Designing an antibody against a DUF721 domain-containing protein

The target is a DUF721 domain-containing protein, possibly just one domain of it, and the site is a mostly helical surface. The binder is an antibody Fv with chains VH and VL. Every structure and outcome here is computed, and none is measured.

Target sequence: MALDFIINFDNQQSEIFTMSEDLHGKIFSTSTCWKSLKQLKRIRDYYTVNVVFNASNLAILITDLTQIMSQIENFTPELQRIIITLKQKNIKQLRVTGD

Starting antibody: VH: QVQLVQSGAEVKKPGSSVKVSCKASGYTFNSHTMSWVRQAPGQGLEWIGGIVPLVDFTNYNAKFQGRVTITVDKSTTTAYMELSSLRSEDTAVYFCARNNFKYSSHAMDVWGQGTTVTVSS VL: DIQMTQSPSSLSASVGDRVTITCKASQSIDDDLAWYQQKPGKAPKFLIYAASNRASGVPDRFSGSGSGTDFTLTISSLQPEDFATYFCQQGYELPKTFGQGTKLEIK

Structure prediction before any mutation:
Amino acid sequence: MALDFIINFDNQQSEIFTMSEDLHGKIFSTSTCWKSLKQLKRIRDYYTVNVVFNASNLAILITDLTQIMSQIENFTPELQRIIITLKQKNIKQLRVTGD
Amino acid sequence: QVQLVQSGAEVKKPGSSVKVSCKASGYTFNSHTMSWVRQAPGQGLEWIGGIVPLVDFTNYNAKFQGRVTITVDKSTTTAYMELSSLRSEDTAVYFCARNNFKYSSHAMDVWGQGTTVTVSS
Amino acid sequence: DIQMTQSPSSLSASVGDRVTITCKASQSIDDDLAWYQQKPGKAPKFLIYAASNRASGVPDRFSGSGSGTDFTLTISSLQPEDFATYFCQQGYELPKTFGQGTKLEIK
């Protein structure tokens, strides 16, 4: 099971990738500062998440994810790949959905 | 202790560029966002942009679109802000400031001393 | 962009006075508000984060309150070193934006 990340670019192309359930669980554990990270919190509810990030929210989400990466030692390669993908230029929006 | 030390004052002509440096010490440089903020004489504060060094991710205020470049050198823990096509209204004090992720607002908890940039013919 | 509007633009007060400075956001920013103190020729100094929490080393005479769109900074008993300009700043979305400042002067 995985969260779906759906990127829509300014040129109307799209890209889809996933965040594994295991990585999601590490991010939203008691050992991270996730509660203070307001854009990241929006994807906390694994089974009911359906949220859209505009360019501004996405920039903050990337910053939030980077902070979490410094707090989790396992899954760093998966989280790095997600951040690299989200850093692409000309992203119009990101949708994250659990279903 | 955390310190941000900026490069010295600059006098520039219209149409030229300026590059201000900000040397960071006393903390884990890669794990904190560095912001650039300016203050024109007698005016308020204006956020220019920021960089997340760990992943080399930049964000700019659209007001400066096309004229600003923010970079880091991780090996020297130094951030840079370059502003091109300078105009007289770019005359200001330019600050670097660290964002600390332990605060919910991503507040700027440590500031450099400021770099005065004067643009005149 | 989220506009931050401070009131008053300036005020005069005496040592020992209680002063209140307000900051209004053009849309809800939850509690994502910081306050800074700036003295002439100096960089801003970090005072308050998340609307109501004092930064390390900030005297307890400084307090912040508010959420949503309306925020206040209160100095309960002014000291000589408190005469400065105060700025609010939202971190809720990009670009980060500041209030225009409130100058607190000696009466």

Numbering runs sequentially along each chain. Initially, VH Val52, Leu54, Val55 and Phe57 in CDR-H2 cover target Ala59, Ile62, Thr63, Thr66, Met69, Ile83 and Lys87. VH Phe101 meets target Gln67, while VL reaches target Lys38, Ser56 and Ile60. Each design is built on and compared with the template, meaning the best design so far.

Problem: What happens with tyrosine in place of VH Ser31, histidine in place of VH Val52 and asparagine in place of VL Asp30?

Solution: The design ranks lower, and the template stays. VH Val52 rests against target Thr63 and Thr66, whereas VH Ser31 only grazes target Gln67 and VL Asp30 has no stable contact. The variant cannot be placed reliably, so its contacts are unknown and no single replacement can be blamed.

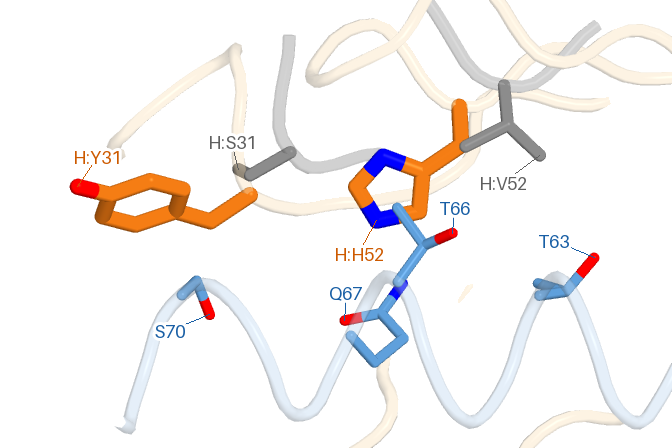
Histidine in place of VH Val52 and tyrosine in place of VH Ser31, old side chains gray and new orange, with target Thr63, Thr66, Gln67 and Ser70 in blue. These views use one predicted model apiece and draw its polar contacts as dashes; the description keeps to bonds found in a majority of the models.

Problem: How does tyrosine in place of VH Phe57 fare?

Solution: It ranks about level and is not kept. Either ring lies against target Ala59, Ile62 and Lys87, suggesting room for the hydroxyl. New contacts from VL Tyr92 to target Gln39 and from VL Glu93 to target Ser56 and Asn57 bring no net advantage.

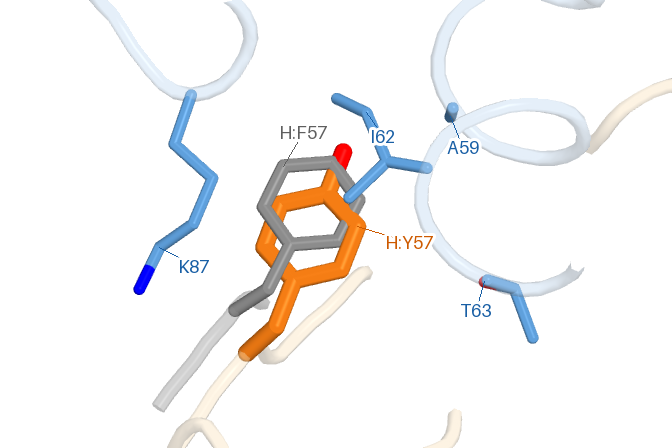
Tyrosine in place of VH Phe57, with target Ala59, Ile62, Thr63 and Lys87.

Problem: What follows from tryptophan in place of VH Val52 and glutamate in place of VH Asp56?

Solution: The pair comes out far behind in the prediction and is dropped. VH Asp56 only brushes target Lys87, while VH Val52 sits against two target threonines. Tryptophan may crowd them, but the variant has no dependable pose to confirm this.

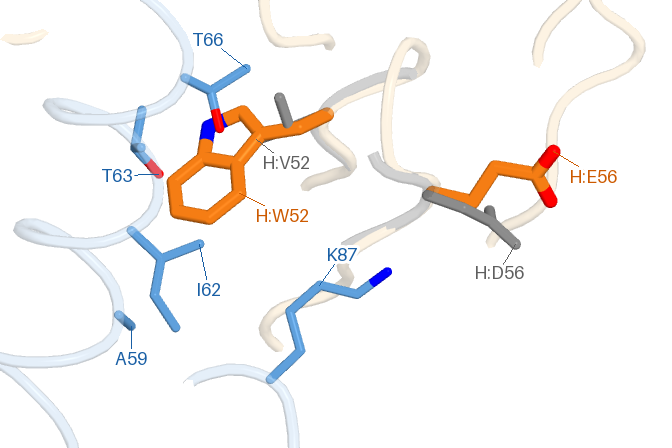
Tryptophan in place of VH Val52 and glutamate in place of VH Asp56, overlaid on the template pose with target Ala59, Ile62, Thr63, Thr66 and Lys87.

Problem: In CDR-L3, what does arginine in place of VL Leu94 do?

Solution: The modelled interface deteriorates, so leucine stays. Both residues form a backbone hydrogen bond to target Ser56 and touch target Ile60, so contacts do not explain the difference. A charged group may suit the nonpolar isoleucine less well.

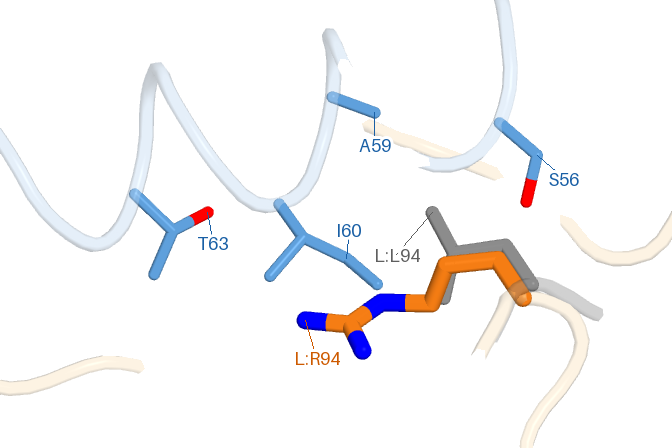
Arginine in place of VL Leu94, with target Ser56, Ala59, Ile60 and Thr63.

Problem: What about glutamine in place of VH Val52?

Solution: The ranking hardly moves, and valine remains. Glutamine keeps the contact with target Thr66 and loses that with Thr63. The position evidently tolerates a flexible polar side chain.

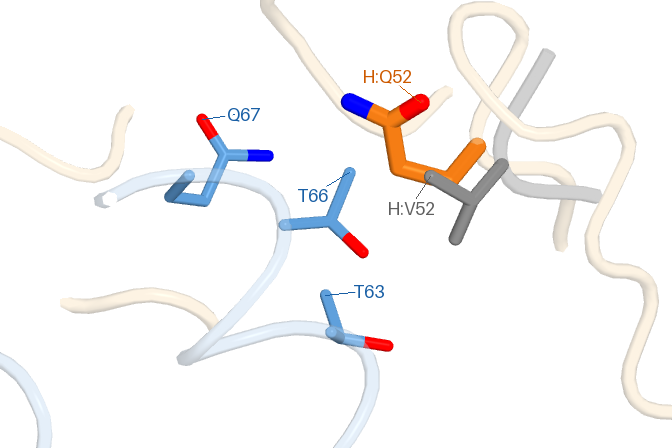
Glutamine in place of VH Val52, with target Thr63, Thr66 and Gln67.

Problem: How does glutamine in place of VH Phe57 compare?

Solution: It ranks far lower and is discarded. The ring against target Ala59, Ile62 and Lys87 is gone, and no trustworthy pose emerges. Since tyrosine is tolerated, this patch probably favors a broad aromatic face, which can cover both nonpolar residues and the hydrocarbon stem of lysine.

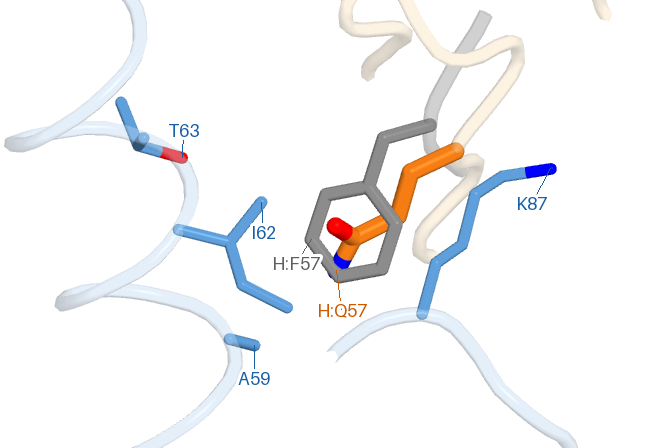
Glutamine in place of VH Phe57, with target Ala59, Ile62, Thr63 and Lys87.

Problem: What results from serine in place of VH Phe57, isoleucine in place of VL Asp31 and phenylalanine in place of VL Leu94?

Solution: The modelled interface deteriorates sharply, and the template stands. The design removes the VH ring and the VL Asp31 salt bridge to target Lys38, and adds bulk beside target Ile60. Its pose is uncertain. Losing the ring is a plausible cause, though the effects cannot be separated.

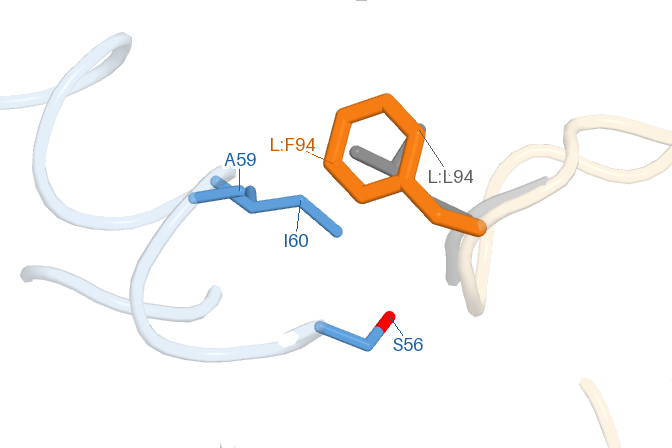
Phenylalanine in place of VL Leu94, overlaid on the template pose with target Ser56, Ala59 and Ile60.

Problem: How do tyrosine in place of VH Val55 and glutamate in place of VH Phe101 fare together?

Solution: They come out far behind in the prediction, and neither is kept. In the template, VH Val55 nestles against target Thr66 and Ile83, with a backbone hydrogen bond to Lys87, and VH Phe101 lies on target Gln67. The variant has no reliable placement, and either the added bulk or the new charge could be responsible.

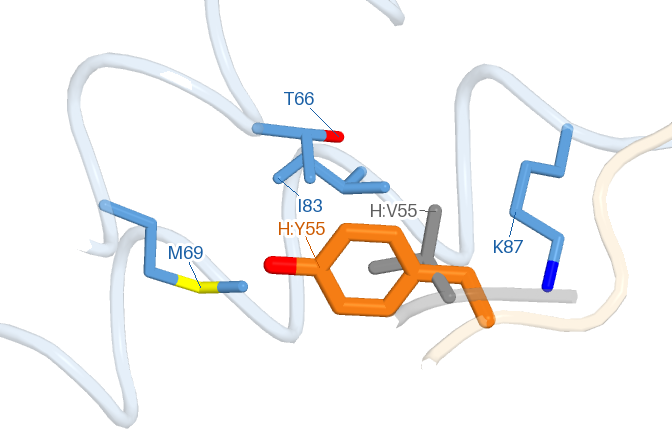
Tyrosine in place of VH Val55, overlaid on the template pose with target Thr66, Met69, Ile83 and Lys87.

Problem: What is the effect of isoleucine in place of VL Tyr92 in CDR-L3?

Solution: The prediction is roughly a tie, leaving the template unchanged. Tyrosine skims target Gln39 and Ile60, while isoleucine makes a backbone hydrogen bond to Gln39. An extra hydrogen bond need not raise the ranking.

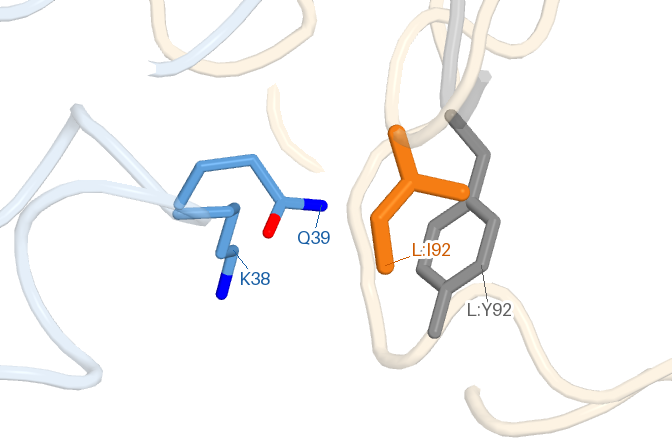
Isoleucine in place of VL Tyr92, with target Lys38 and Gln39.

Problem: In CDR-H3, what does proline in place of VH Phe101 do?

Solution: The modelled interface improves, and this becomes the template. Proline keeps the contact with target Gln67, adds one with Cys33 and makes a backbone hydrogen bond to Ser36. Its ring restricts the backbone and may hold the loop in a shape that fits these helices.

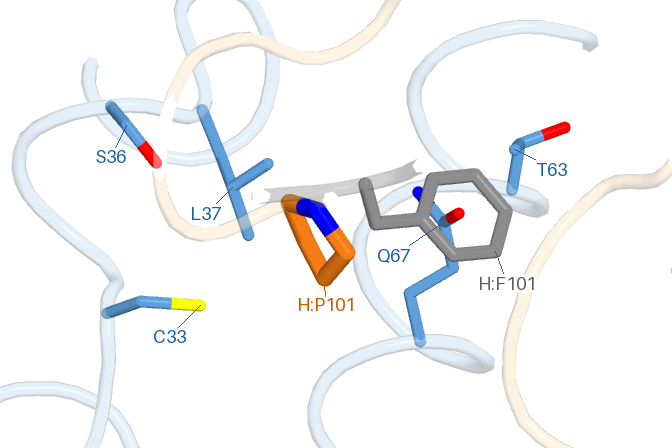
Proline in place of VH Phe101, with target Cys33, Ser36, Leu37, Thr63 and Gln67.

Problem: What follows from asparagine in place of VH Ser31 in CDR-H1 and aspartate in place of VL Tyr92?

Solution: The design ranks higher, and both replacements join the template. Two marginal contacts become polar pairings: VH Asn31 hydrogen bonds to target Ser70, and the negative VL Asp92 forms a salt bridge with the positive target Lys38. Meanwhile VL Asp31 loses its bridge to that lysine, and VH Val55 leaves target Ile83. The gains apparently outweigh the losses, but neither replacement can be credited alone.

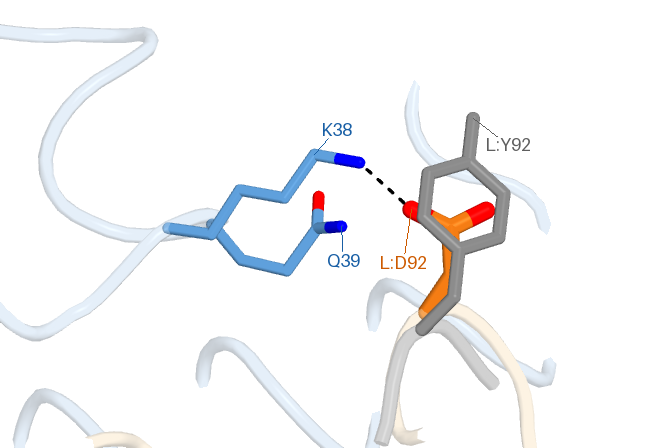
Aspartate in place of VL Tyr92, with target Lys38 and Gln39.

Problem: What about aspartate in place of VH Tyr103 and leucine in place of VL Asp32?

Solution: This pair ranks far lower and is set aside. VH Tyr103 has only a glancing contact with target Ser36, while VL Asp32 lies against target Lys38. Removing an acid beside that lysine may be costly, but the variant's pose is too uncertain to tell.

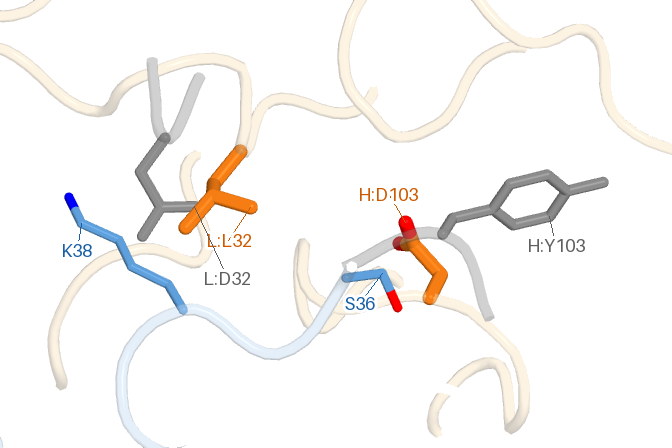
Leucine in place of VL Asp32 and aspartate in place of VH Tyr103, with target Ser36 and Lys38.

Problem: What happens now with phenylalanine in place of VH Pro101?

Solution: The modelled interface deteriorates greatly, so proline stays. Phenylalanine retains the backbone bond to target Ser36 and the contact with Gln67, and both it and VH Ser105 reach target Leu37. However, the contact with target Cys33 disappears, as does a hydrogen bond from VH Asn99 to target Gln67. Proline's advantage therefore seems to lie in the wider fit of the loop.

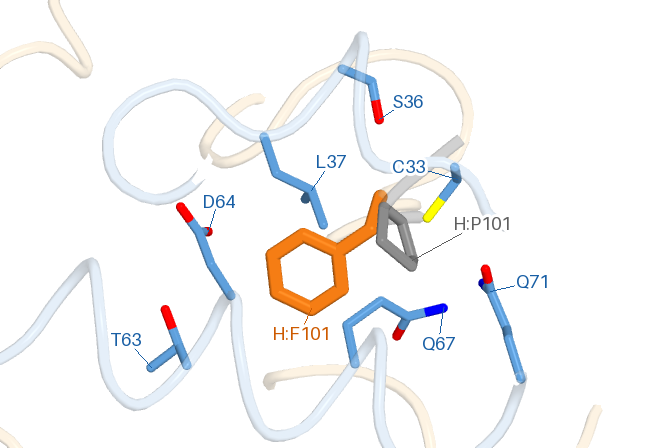
Phenylalanine in place of VH Pro101, with target Cys33, Ser36, Leu37, Thr63, Asp64, Gln67 and Gln71.

Problem: How do alanine in place of VH Thr33, methionine in place of VH Asn59 and glutamate in place of VH Lys102 fare?

Solution: Together they come out ahead in the prediction and enter the template. VH Ala33 gives up threonine's side-chain hydrogen bond to target Gln67 but keeps the backbone one. VH Met59 settles against target Ala59 and VH Glu102 against target Cys33, where their predecessors made only faint contact. VH Val55 also regains target Ile83. Closer packing may explain the gain, though no replacement is tested separately.

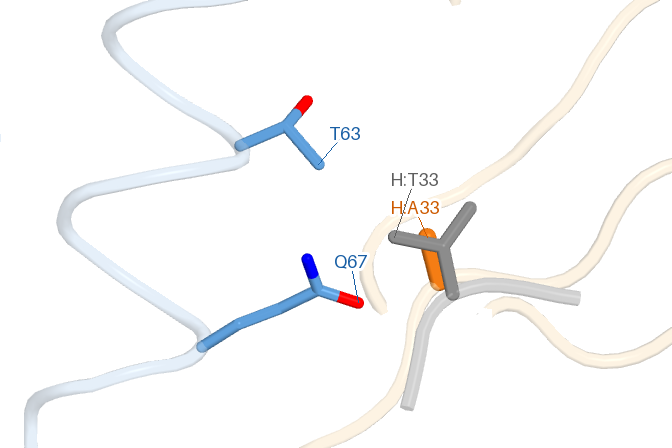
Alanine in place of VH Thr33, with target Thr63 and Gln67.

Problem: What results from threonine in place of VH His32 and valine in place of VL Leu94?

Solution: The design ranks far lower and is not kept. VH Thr32 loses histidine's slight touch on target Gln67. VL Val94 preserves leucine's contacts and adds packing against target Ser56 and Ala59, while VL Asp92 and Glu93 gain contacts with target Gln39 and Ser56, respectively. These contacts do not explain the fall.

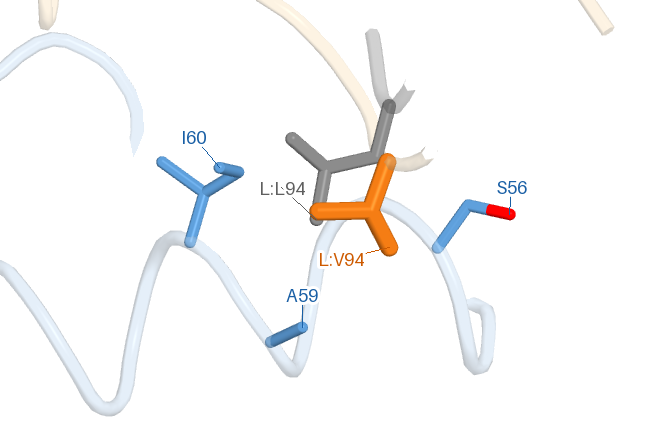
Valine in place of VL Leu94, with target Ser56, Ala59 and Ile60.

The best design carries VH Asn31, Ala33, Met59, Pro101 and Glu102 with VL Asp92. It ranks far higher than the start, and its interface is predicted with confidence.

Final antibody: VH: QVQLVQSGAEVKKPGSSVKVSCKASGYTFNNHAMSWVRQAPGQGLEWIGGIVPLVDFTMYNAKFQGRVTITVDKSTTTAYMELSSLRSEDTAVYFCARNNPEYSSHAMDVWGQGTTVTVSS VL: DIQMTQSPSSLSASVGDRVTITCKASQSIDDDLAWYQQKPGKAPKFLIYAASNRASGVPDRFSGSGSGTDFTLTISSLQPEDFATYFCQQGDELPKTFGQGTKLEIK

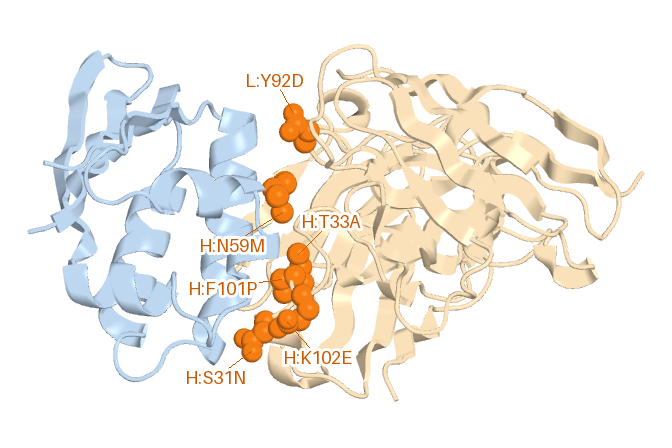
The whole final complex, with the target pale blue, the binder pale orange and side chains that differ from the start as orange spheres.

The predictions favor a nonpolar CDR-H2 face against the target helices: an aromatic ring at VH 57, alongside VH Val52, Leu54, Val55 and Met59, with glutamine tolerated at VH 52. In CDR-H3 they favor VH Pro101 between target Cys33 and Gln67, in a loop where VH Asn99 hydrogen bonds to target Gln67 and VH Ser105 to target Ser36, Lys38 and Asp64. The favored design also pairs VH Asn31 with target Ser70, surrounds target Lys38 with the acidic VL Asp30, Asp32 and Asp92, and keeps VL Leu94 on target Ile60.

The predictions argue against glutamine at VH 57, phenylalanine at VH 101 and arginine at VL 94. Rings at VH 52 or 55, other substitutes for VL Leu94 and nonpolar residues at VL 31 or 32 also look unfavorable, though that evidence comes only from combined replacements.